# Reshaping an antibody interface against a cyanobacterial ATPase

This site on an ATPase from Cyanophyceae mixes greasy helical side chains with polar groups and a lysine. A binder must cover the former while giving the latter partners to replace the water it displaces.

Target sequence: MLTLEEGLAIVEQILPQGCLNKAQKIIFRSSWGGQSYHEIARAFDYDYGYIKDTGSKLWQLLTEILGEKVTKLNFKGVLQRYVKLKTGNEGFLAS

Starting antibody Fv: VH: QVQLQQSGTELVMPGASVKMSCKASGYTITDYVTHWVKQRPGQGLEWIGSIFLSWGIISHNEKFKGKATLTVDESSSTAYMQLSSLTSEDSAVYFCSRSLNFSGGFEYWGQGTSVTVSS VL: DIVLTQSPAILSVSPGERVSFSCRASQNVKRFLHWYQQRTNESPRLIIKYTSTLESGIPSRFSGSGSGTDFTLSINSVESEDIADYYCQQDYKLPFTFGGGTKLELK

The predicted pose of the binder on its target:
């Protein structure tokens, strides 16, 4: 199974900029754990509107790069399919 | 300036093995996927396999499983492919190439290594 | 395996003409379809990635379109330096595969 750290590493390798910013990492990690935008904003003392907008843009960016629709609800599944289809593995053993 | 420099032409006997090299410069070889591609004269391109050492991934085209062995020596920044049990069907030019990840195309290519298996 | 069928095998055109290369996939590859140029005695060169994204350093006369199973590479005004073999390639799933190629030549 793909881990959070493997998923994050994949995303940062495929991004044109080479890494996620702080808010994007928080959204990615927290969404991996099933937290809502409201929960994320509250836990990290961010404006809800900012978190929701930043998250939406993150998924839209991944949609363009991965070539299929990515959402807050499906991004784990999309990344798992990416790895399985392109490597034949369910996850990586980097660590 | 990213560069992939491949080893020279190989003339080999049927049944032998050959190990060719692909030296990477201008980047850290373990941070990228290295691919190997076969091209026979008058024929197209055929993907052999890929190696991504940082993630412990080696993938083969099933046709080349057991034929091709892929390795990377991080200290010399060199990828290797060994072909075993050579036949005339293995006579080809072999390219190494690099991609950032497992999709998005092969963005850098070596110059190719020509292998000729004598009759 | 996903088979990529390129047509025609040879395109003969005059300088300045528009040319189109066809690539058809046996399965839906979404946008994971890329194009390469290979001049005589050279390595392949990535020109288009993800169906339509022009690789850095490639002239704007090159473009790509399509989706799913039907893909097109176009050169809107052929120049002599464009004489080469052109290949499509999918990396949607293993094994990664290439089309058989289309040779571009000038009349």
């Amino acid at each position: 199974m793909l881990t959070l750290e493997e998923g994050l590493a994949i995303v940062e390798q495929i991004l044109p900029q080479g890494c996620l910013n702080k808010a994007q990492k928080i959204i990615f990690r927290s969404s991996w754990g099933g937290q809502s935008y409201h929960e994320i904003a509250r836990a990290f003392d961010y404006d809800y509107g900012y978190i929701k907008d930043t998250g939406s843009k993150l998924w839209q960016l991944l949609t363009e790069i991965l070539g299929e629709k990515v959402t807050k609800l499906n991004f784990k599944g999309v990344l798992q399919r990416y790895v399985k289809l392109k490597t034949g593995n369910e996850g990586f053993l980097a660590s | 300036q990213v560069q992939l420099q491949q080893s020279g032409t190989e003339l080999v006997m049927p049944g032998a093995s050959v190990k060719m090299s692909c030296k990477a410069s201008g980047y850290t070889i373990t941070d990228y996927v290295t691919h190997w591609v076969k091209q026979r004269p008058g024929q197209g391109l055929e993907w052999i396999g890929s190696i991504f050492l940082s993630w412990g991934i080696i993938s083969h085209n099933e046709k080349f499983k057991g034929k091709a062995t892929l390795t990377v020596d991080e200290s010399s920044s060199t990828a290797y492919m060994q072909l075993s049990s050579l036949t005339s069907e293995d006579s080809a030019v072999y390219f190494c190439s690099r991609s950032l990840n497992f999709s998005g195309g092969f963005e850098y290519w070596g110059q190719g290594t020509s292998v000729t298996v004598s009759s | 395996d996903i088979v990529l069928t390129q047509s025609p095998a040879i395109l003969s055109v005059s300088p300045g003409e528009r040319v189109s290369f066809s690539c058809r996939a046996s399965q839906n590859v979404k946008r994971f379809l890329h194009w390469y140029q290979q001049r005589t005695n050279e390595s392949p060169r990535l020109i288009i990635k993800y169906t339509s994204t022009l690789e850095s350093g490639i002239p704007s006369r090159f473009s790509g379109s399509g989706s799913g199973t039907d893909f097109t590479l176009s050169i809107n005004s052929v120049e002599s330096e464009d004489i080469a073999d052109y290949y499509c390639q999918q990396d949607y799933k293993l094994p990664f595969t290439f089309g058989g190629g289309t040779k571009l030549e000038l009349k």

All structures and outcomes here are computed, not measured. H: and L: mark the binder's heavy and light chains, each numbered sequentially rather than by an antibody scheme; unprefixed residues are the target's. Each design is built on, and compared with, the best design so far.

## H:S59A and H:S103Y

In this variant, predicted recognition of the target is much poorer. H:S59 in CDR-H2 hydrogen-bonds to the T87 backbone, and H:S103 in CDR-H3 rests against K86. Alanine lacks the hydroxyl and tyrosine may crowd the lysine, but the variant has no reliable pose to check either idea.

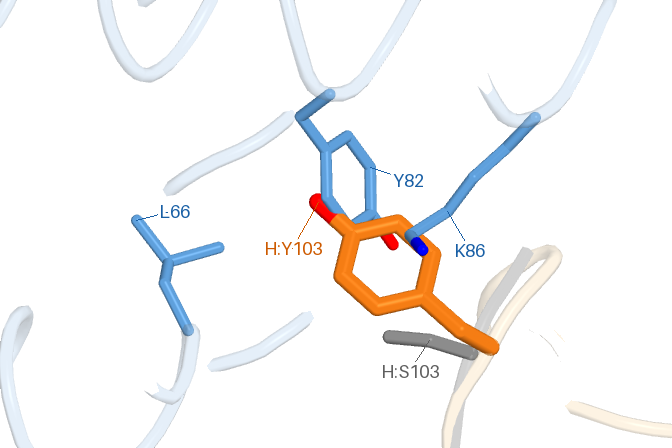
H:S103Y overlaid on the earlier pose near L66, Y82 and K86, with the old side chain gray, the new orange and target residues blue. Here and below, any dashes link polar atoms that lie close in one sampled model; the description keeps to bonds found in a majority of the models.

## H:F52H, H:W55M and H:F102Q

Should the binder carry these mutations, its predicted affinity falls. H:F52 only grazes Q13, but H:W55 covers I10 and F92, and H:F102 lies against K86 and T87. The new pose is uncertain; losing those covering rings is a plausible cause.

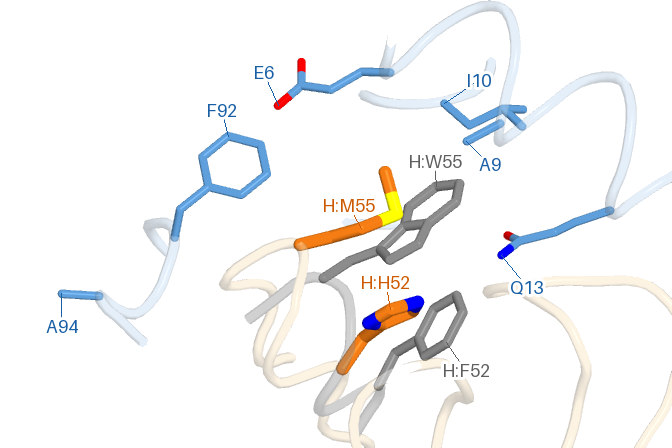
H:W55M and H:F52H near I10, Q13 and F92.

## L:R31F

L:R31F probably impairs binding. This CDR-L1 arginine merely brushes G67, and the variant cannot be placed confidently, so the contacts do not explain the loss.

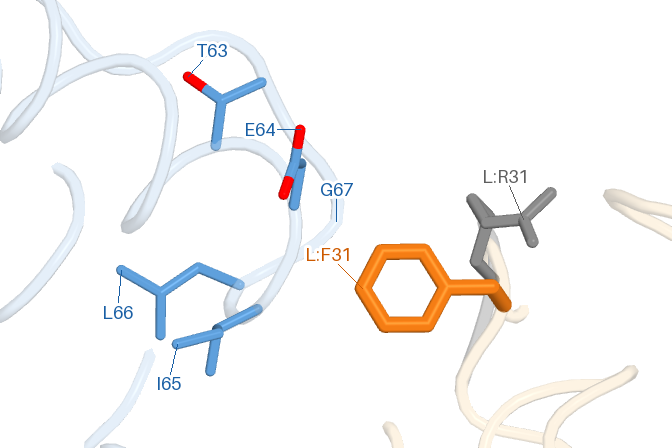
L:R31F near I65, L66 and G67.

## H:L100M, H:S103F and L:F32S

This design is predicted to bind far less tightly than the best design so far. H:L100 contacts Q13, while L:F32 covers L66 and K86. No dependable pose emerges, but serine may leave a gap while phenylalanine crowds K86 from H:103.

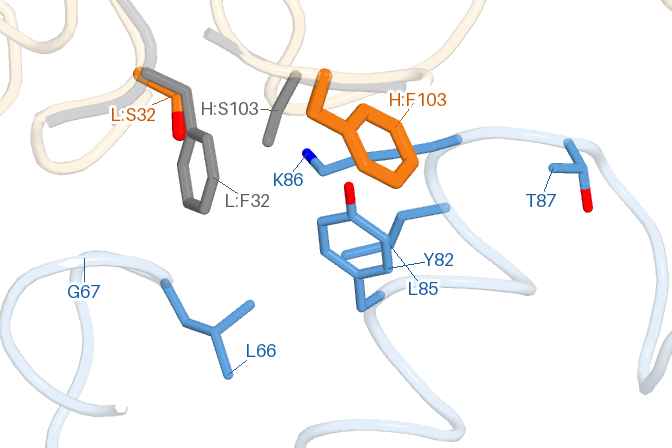
H:S103F and L:F32S overlaid on the earlier pose near L66, Y82 and K86.

## H:F102L and L:D91K

For predicted binding, this pair is harmful. Both original residues contact K86, L:D91 through its backbone in CDR-L3. The variant's placement is unresolved, but a lysine here could repel K86, and leucine lacks phenylalanine's flat face.

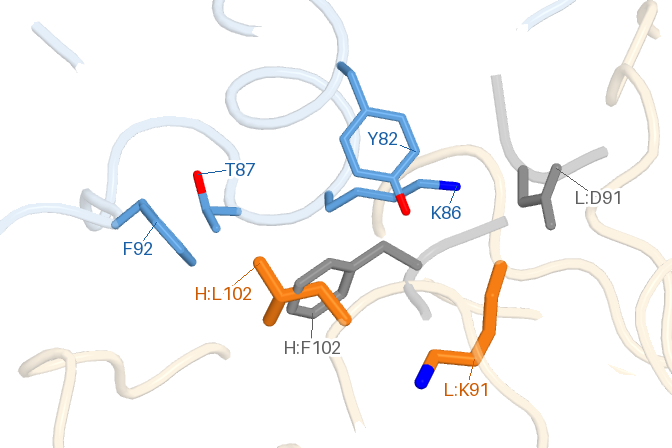
H:F102L and L:D91K near Y82, K86 and T87.

## L:Y92I

Given L:Y92I, the binder is expected to bind worse. The tyrosine lies on L85, and its backbone hydrogen-bonds to K86. No convincing pose results, though the loss suggests this spot prefers a broad ring to a branched side chain. The starting design remains the best so far.

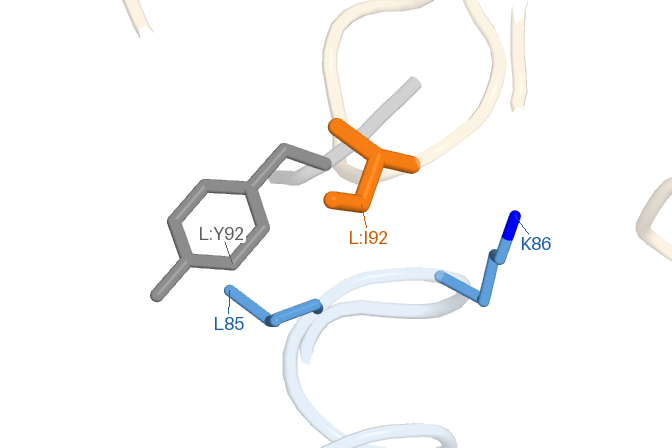
L:Y92I near L85 and K86.

## L:K30R and L:Y92W

In this variant, predicted recognition is better, and both mutations are kept. Where lysine skimmed G67, arginine lies against L66 and G67 and hydrogen-bonds to the L66 backbone. Tryptophan retains the tyrosine's contacts and extends over L66 and Y82, as suits a larger ring on a hydrophobic patch.

The pose also shifts: H:H60 gains hydrogen bonding to E90, H:N101 loses its bond to Y82, and H:S103 and L:F32 leave K86. Neither mutation can take sole credit.

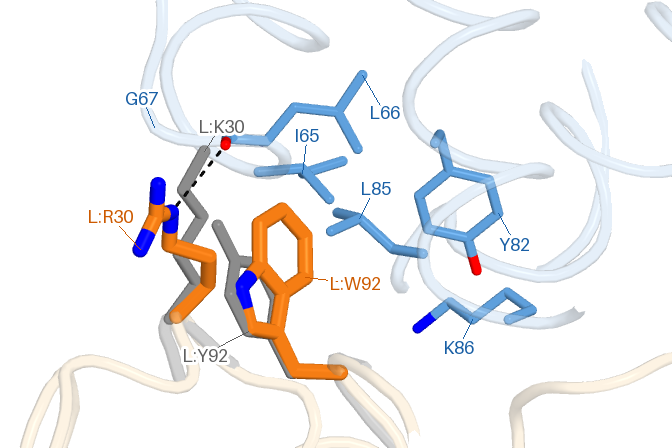
L:Y92W and L:K30R near L66, Y82 and L85, with the old binder overlaid on the new pose.

## H:I51F, H:N101K and L:F96E

With these mutations, predicted affinity falls sharply. H:I51 has no stable target contact, H:N101 now touches Q13, and L:F96 lies against K86. The pose becomes uncertain, but burying new charges could be costly, and glutamate gives up the ring beside the lysine.

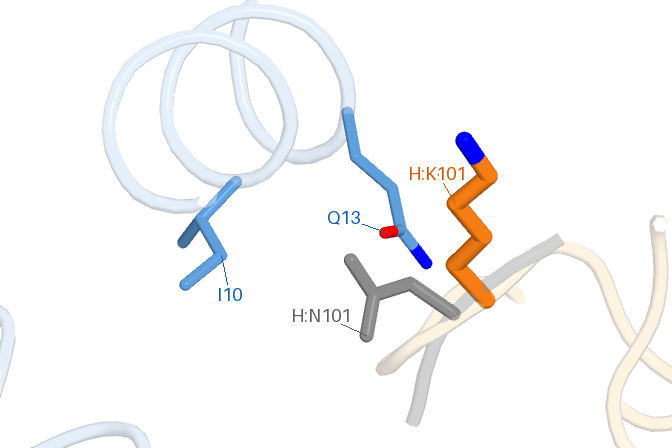
H:N101K near I10 and Q13.

## H:I57T and H:F102Q

This pair probably impairs binding severely. Both original side chains cover T87, and H:F102 also meets K86. Polar replacements may cover this surface poorly, although no trustworthy pose confirms it.

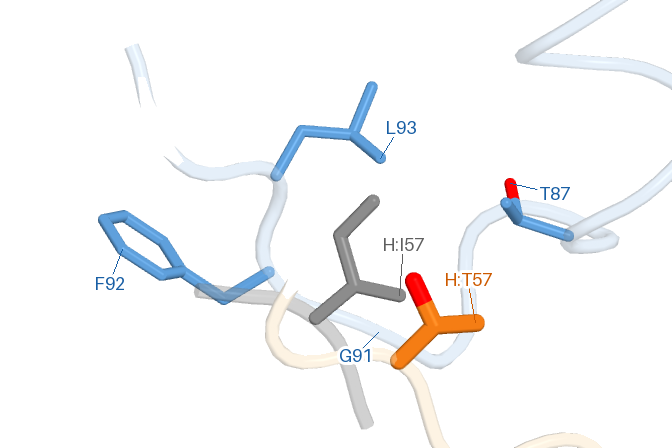
H:I57T near T87 and F92.

## H:G56S and H:I57L

This design is predicted to bind less tightly than the best design so far. Glycine lightly touches G91, F92 and L93, whereas serine makes no lasting contact. Leucine still meets T87, but L:F96 loses K86. The CDR-H2 loop may depend on glycine's flexibility or isoleucine's shape.

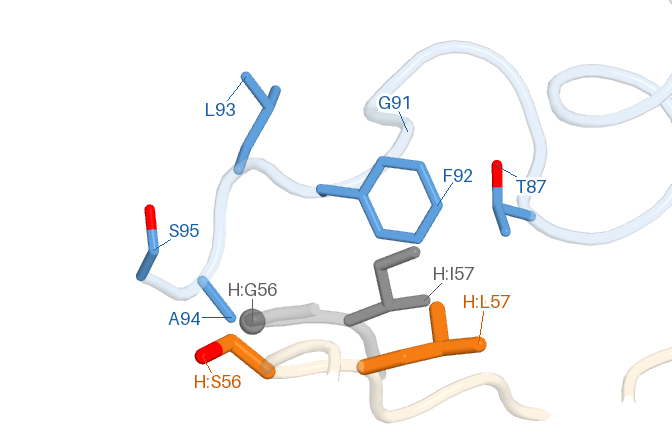
H:I57L and H:G56S near T87, G91, F92 and L93.

## H:L100N and L:F32Y

For predicted binding, these mutations are very harmful. H:L100 touches Q13, and L:F32 now nestles against I14, I65 and Y82. The variant's pose is unclear, but tyrosine may push a hydroxyl into that greasy patch, and asparagine may fit Q13 poorly.

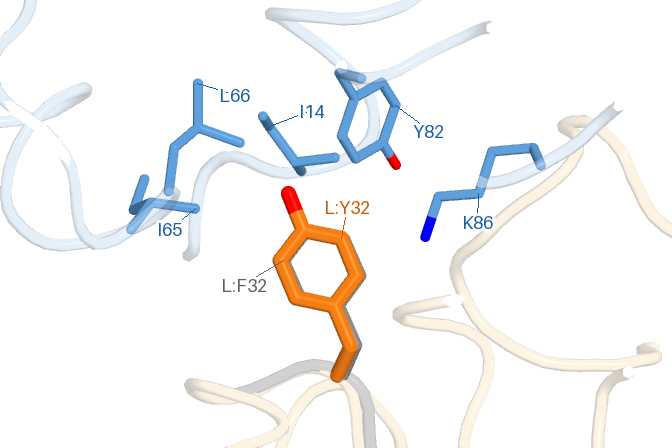
L:F32Y overlaid on the earlier pose near I14, I65 and Y82.

## H:L100H and H:F102Y

Given this pair, the binder is expected to bind better, and both are carried forward. Histidine keeps leucine's contact with Q13 and adds a hydrogen bond, a natural match for an amide. Tyrosine preserves the aromatic cover on K86 and T87, while H:N101 loosens from Q13. The new bond may explain the gain, but neither mutation is tested alone.

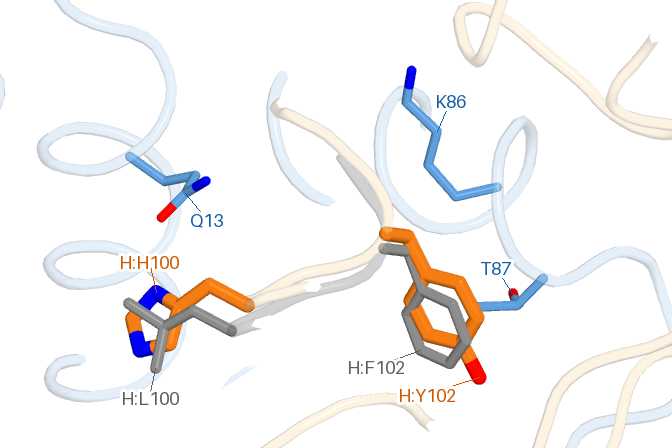
H:F102Y and H:L100H near Q13, K86 and T87.

## H:I58T, H:N101L and H:S103D

In this variant, predicted recognition is better, and all three are kept. Aspartate retains serine's backbone hydrogen bond to Q13, adds one to Y82 and forms a salt bridge with K86. Leucine settles onto A9, I10 and Q13, which asparagine only skimmed. H:58 stays peripheral, near E90.

Elsewhere, L:Y50 gains a hydrogen bond to Q13, while H:H100 packs less closely there. Charge pairing and hydrophobic cover plausibly share the benefit.

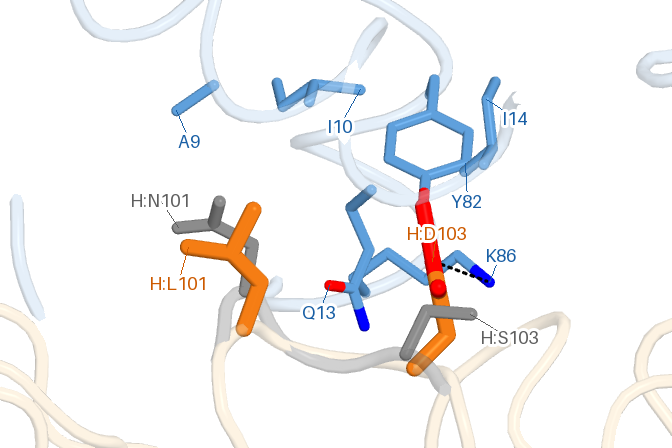
H:S103D and H:N101L near A9, I10, Q13, Y82 and K86.

## L:L94I

Should the binder carry L:L94I, its predicted affinity rises, so the mutation stays. Isoleucine keeps the backbone-to-backbone hydrogen bond with L85 and the packing on K86 and T87, and also reaches G88, although L:F32 loses Y82. Branching nearer the backbone seems to fit this helix end better.

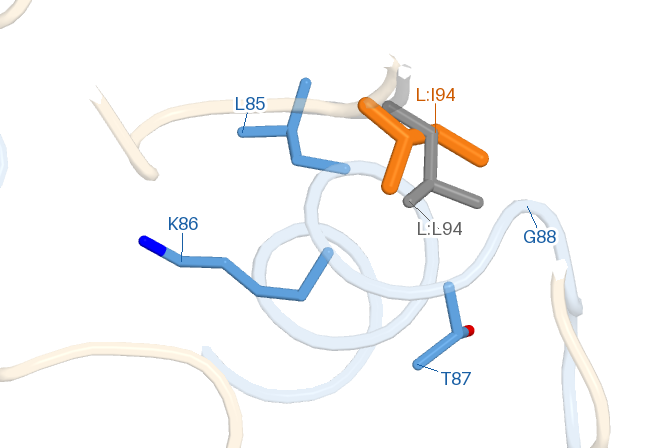
L:L94I near L85, K86, T87 and G88.

## L:R30G and L:Y50F

This pair probably weakens binding greatly. Glycine gives up arginine's hold on L66, and phenylalanine in CDR-L2 lacks the hydroxyl that bonds to Q13. H:H100 also loses its bond to Q13, H:L101 leaves I10, and H:Y102 leaves K86. A new L:D91 salt bridge to K86 and renewed L:F32 contact with Y82 apparently cannot compensate.

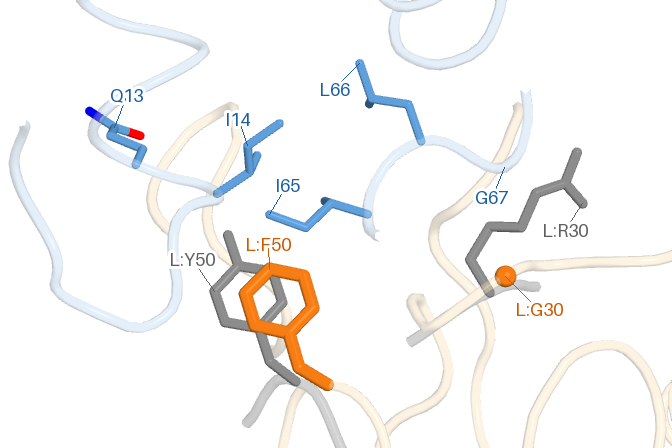
L:R30G and L:Y50F near Q13, I14, L66 and G67.

## L:D91N and L:F96W

This design is predicted to bind far less tightly than the best design so far. Both positions keep their K86 contacts, and L:W92 regains Y82. However, H:Y102 loses K86, and H:D103 loses its salt bridge and its backbone bond to Q13. Extra bulk or the missing charge may disturb the arrangement around the lysine.

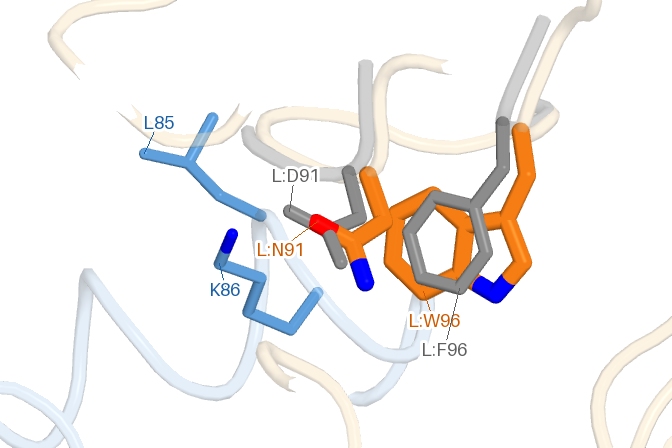
L:D91N and L:F96W near L85 and K86.

## What this target wants

The best design overall carries H:I58T, H:L100H, H:N101L, H:F102Y, H:S103D, L:K30R, L:Y92W and L:L94I. It has a confidently modelled interface and is predicted to bind far better than the start.

Its sequences: VH: QVQLQQSGTELVMPGASVKMSCKASGYTITDYVTHWVKQRPGQGLEWIGSIFLSWGITSHNEKFKGKATLTVDESSSTAYMQLSSLTSEDSAVYFCSRSHLYDGGFEYWGQGTSVTVSS VL: DIVLTQSPAILSVSPGERVSFSCRASQNVRRFLHWYQQRTNESPRLIIKYTSTLESGIPSRFSGSGSGTDFTLSINSVESEDIADYYCQQDWKIPFTFGGGTKLELK

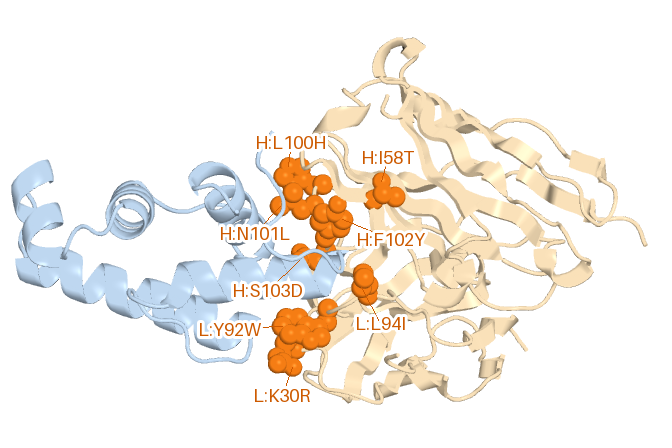
The whole final complex, with the target pale blue, the binder pale orange and the changed side chains as orange spheres.

The predictions favor surrounding K86 with aspartate at H:103, rings at H:102 and L:96, and backbone hydrogen bonds from L:D91 and L:W92. They favor hydrogen-bonding side chains toward Q13 (H:H100 and L:Y50) and toward the backbones of L66 (L:R30) and T87 (H:S59).

Hydrophobic cover completes the interface: H:W55 and H:L101 around I10, H:I57 on T87 and F92, L:F32 on I14 and I65, L:W92 across L66 and L85, and L:I94 at the helix end.

The predictions argue against removing these rings or polar anchors, placing aromatics at H:103, or adding positive charge beside K86. Even mild swaps at L:32, L:91 and L:96 appear in poorer designs. Most of these warnings rest on combined mutations and are tentative; only L:R31F, L:Y92I and the favorable L:L94I are tested alone.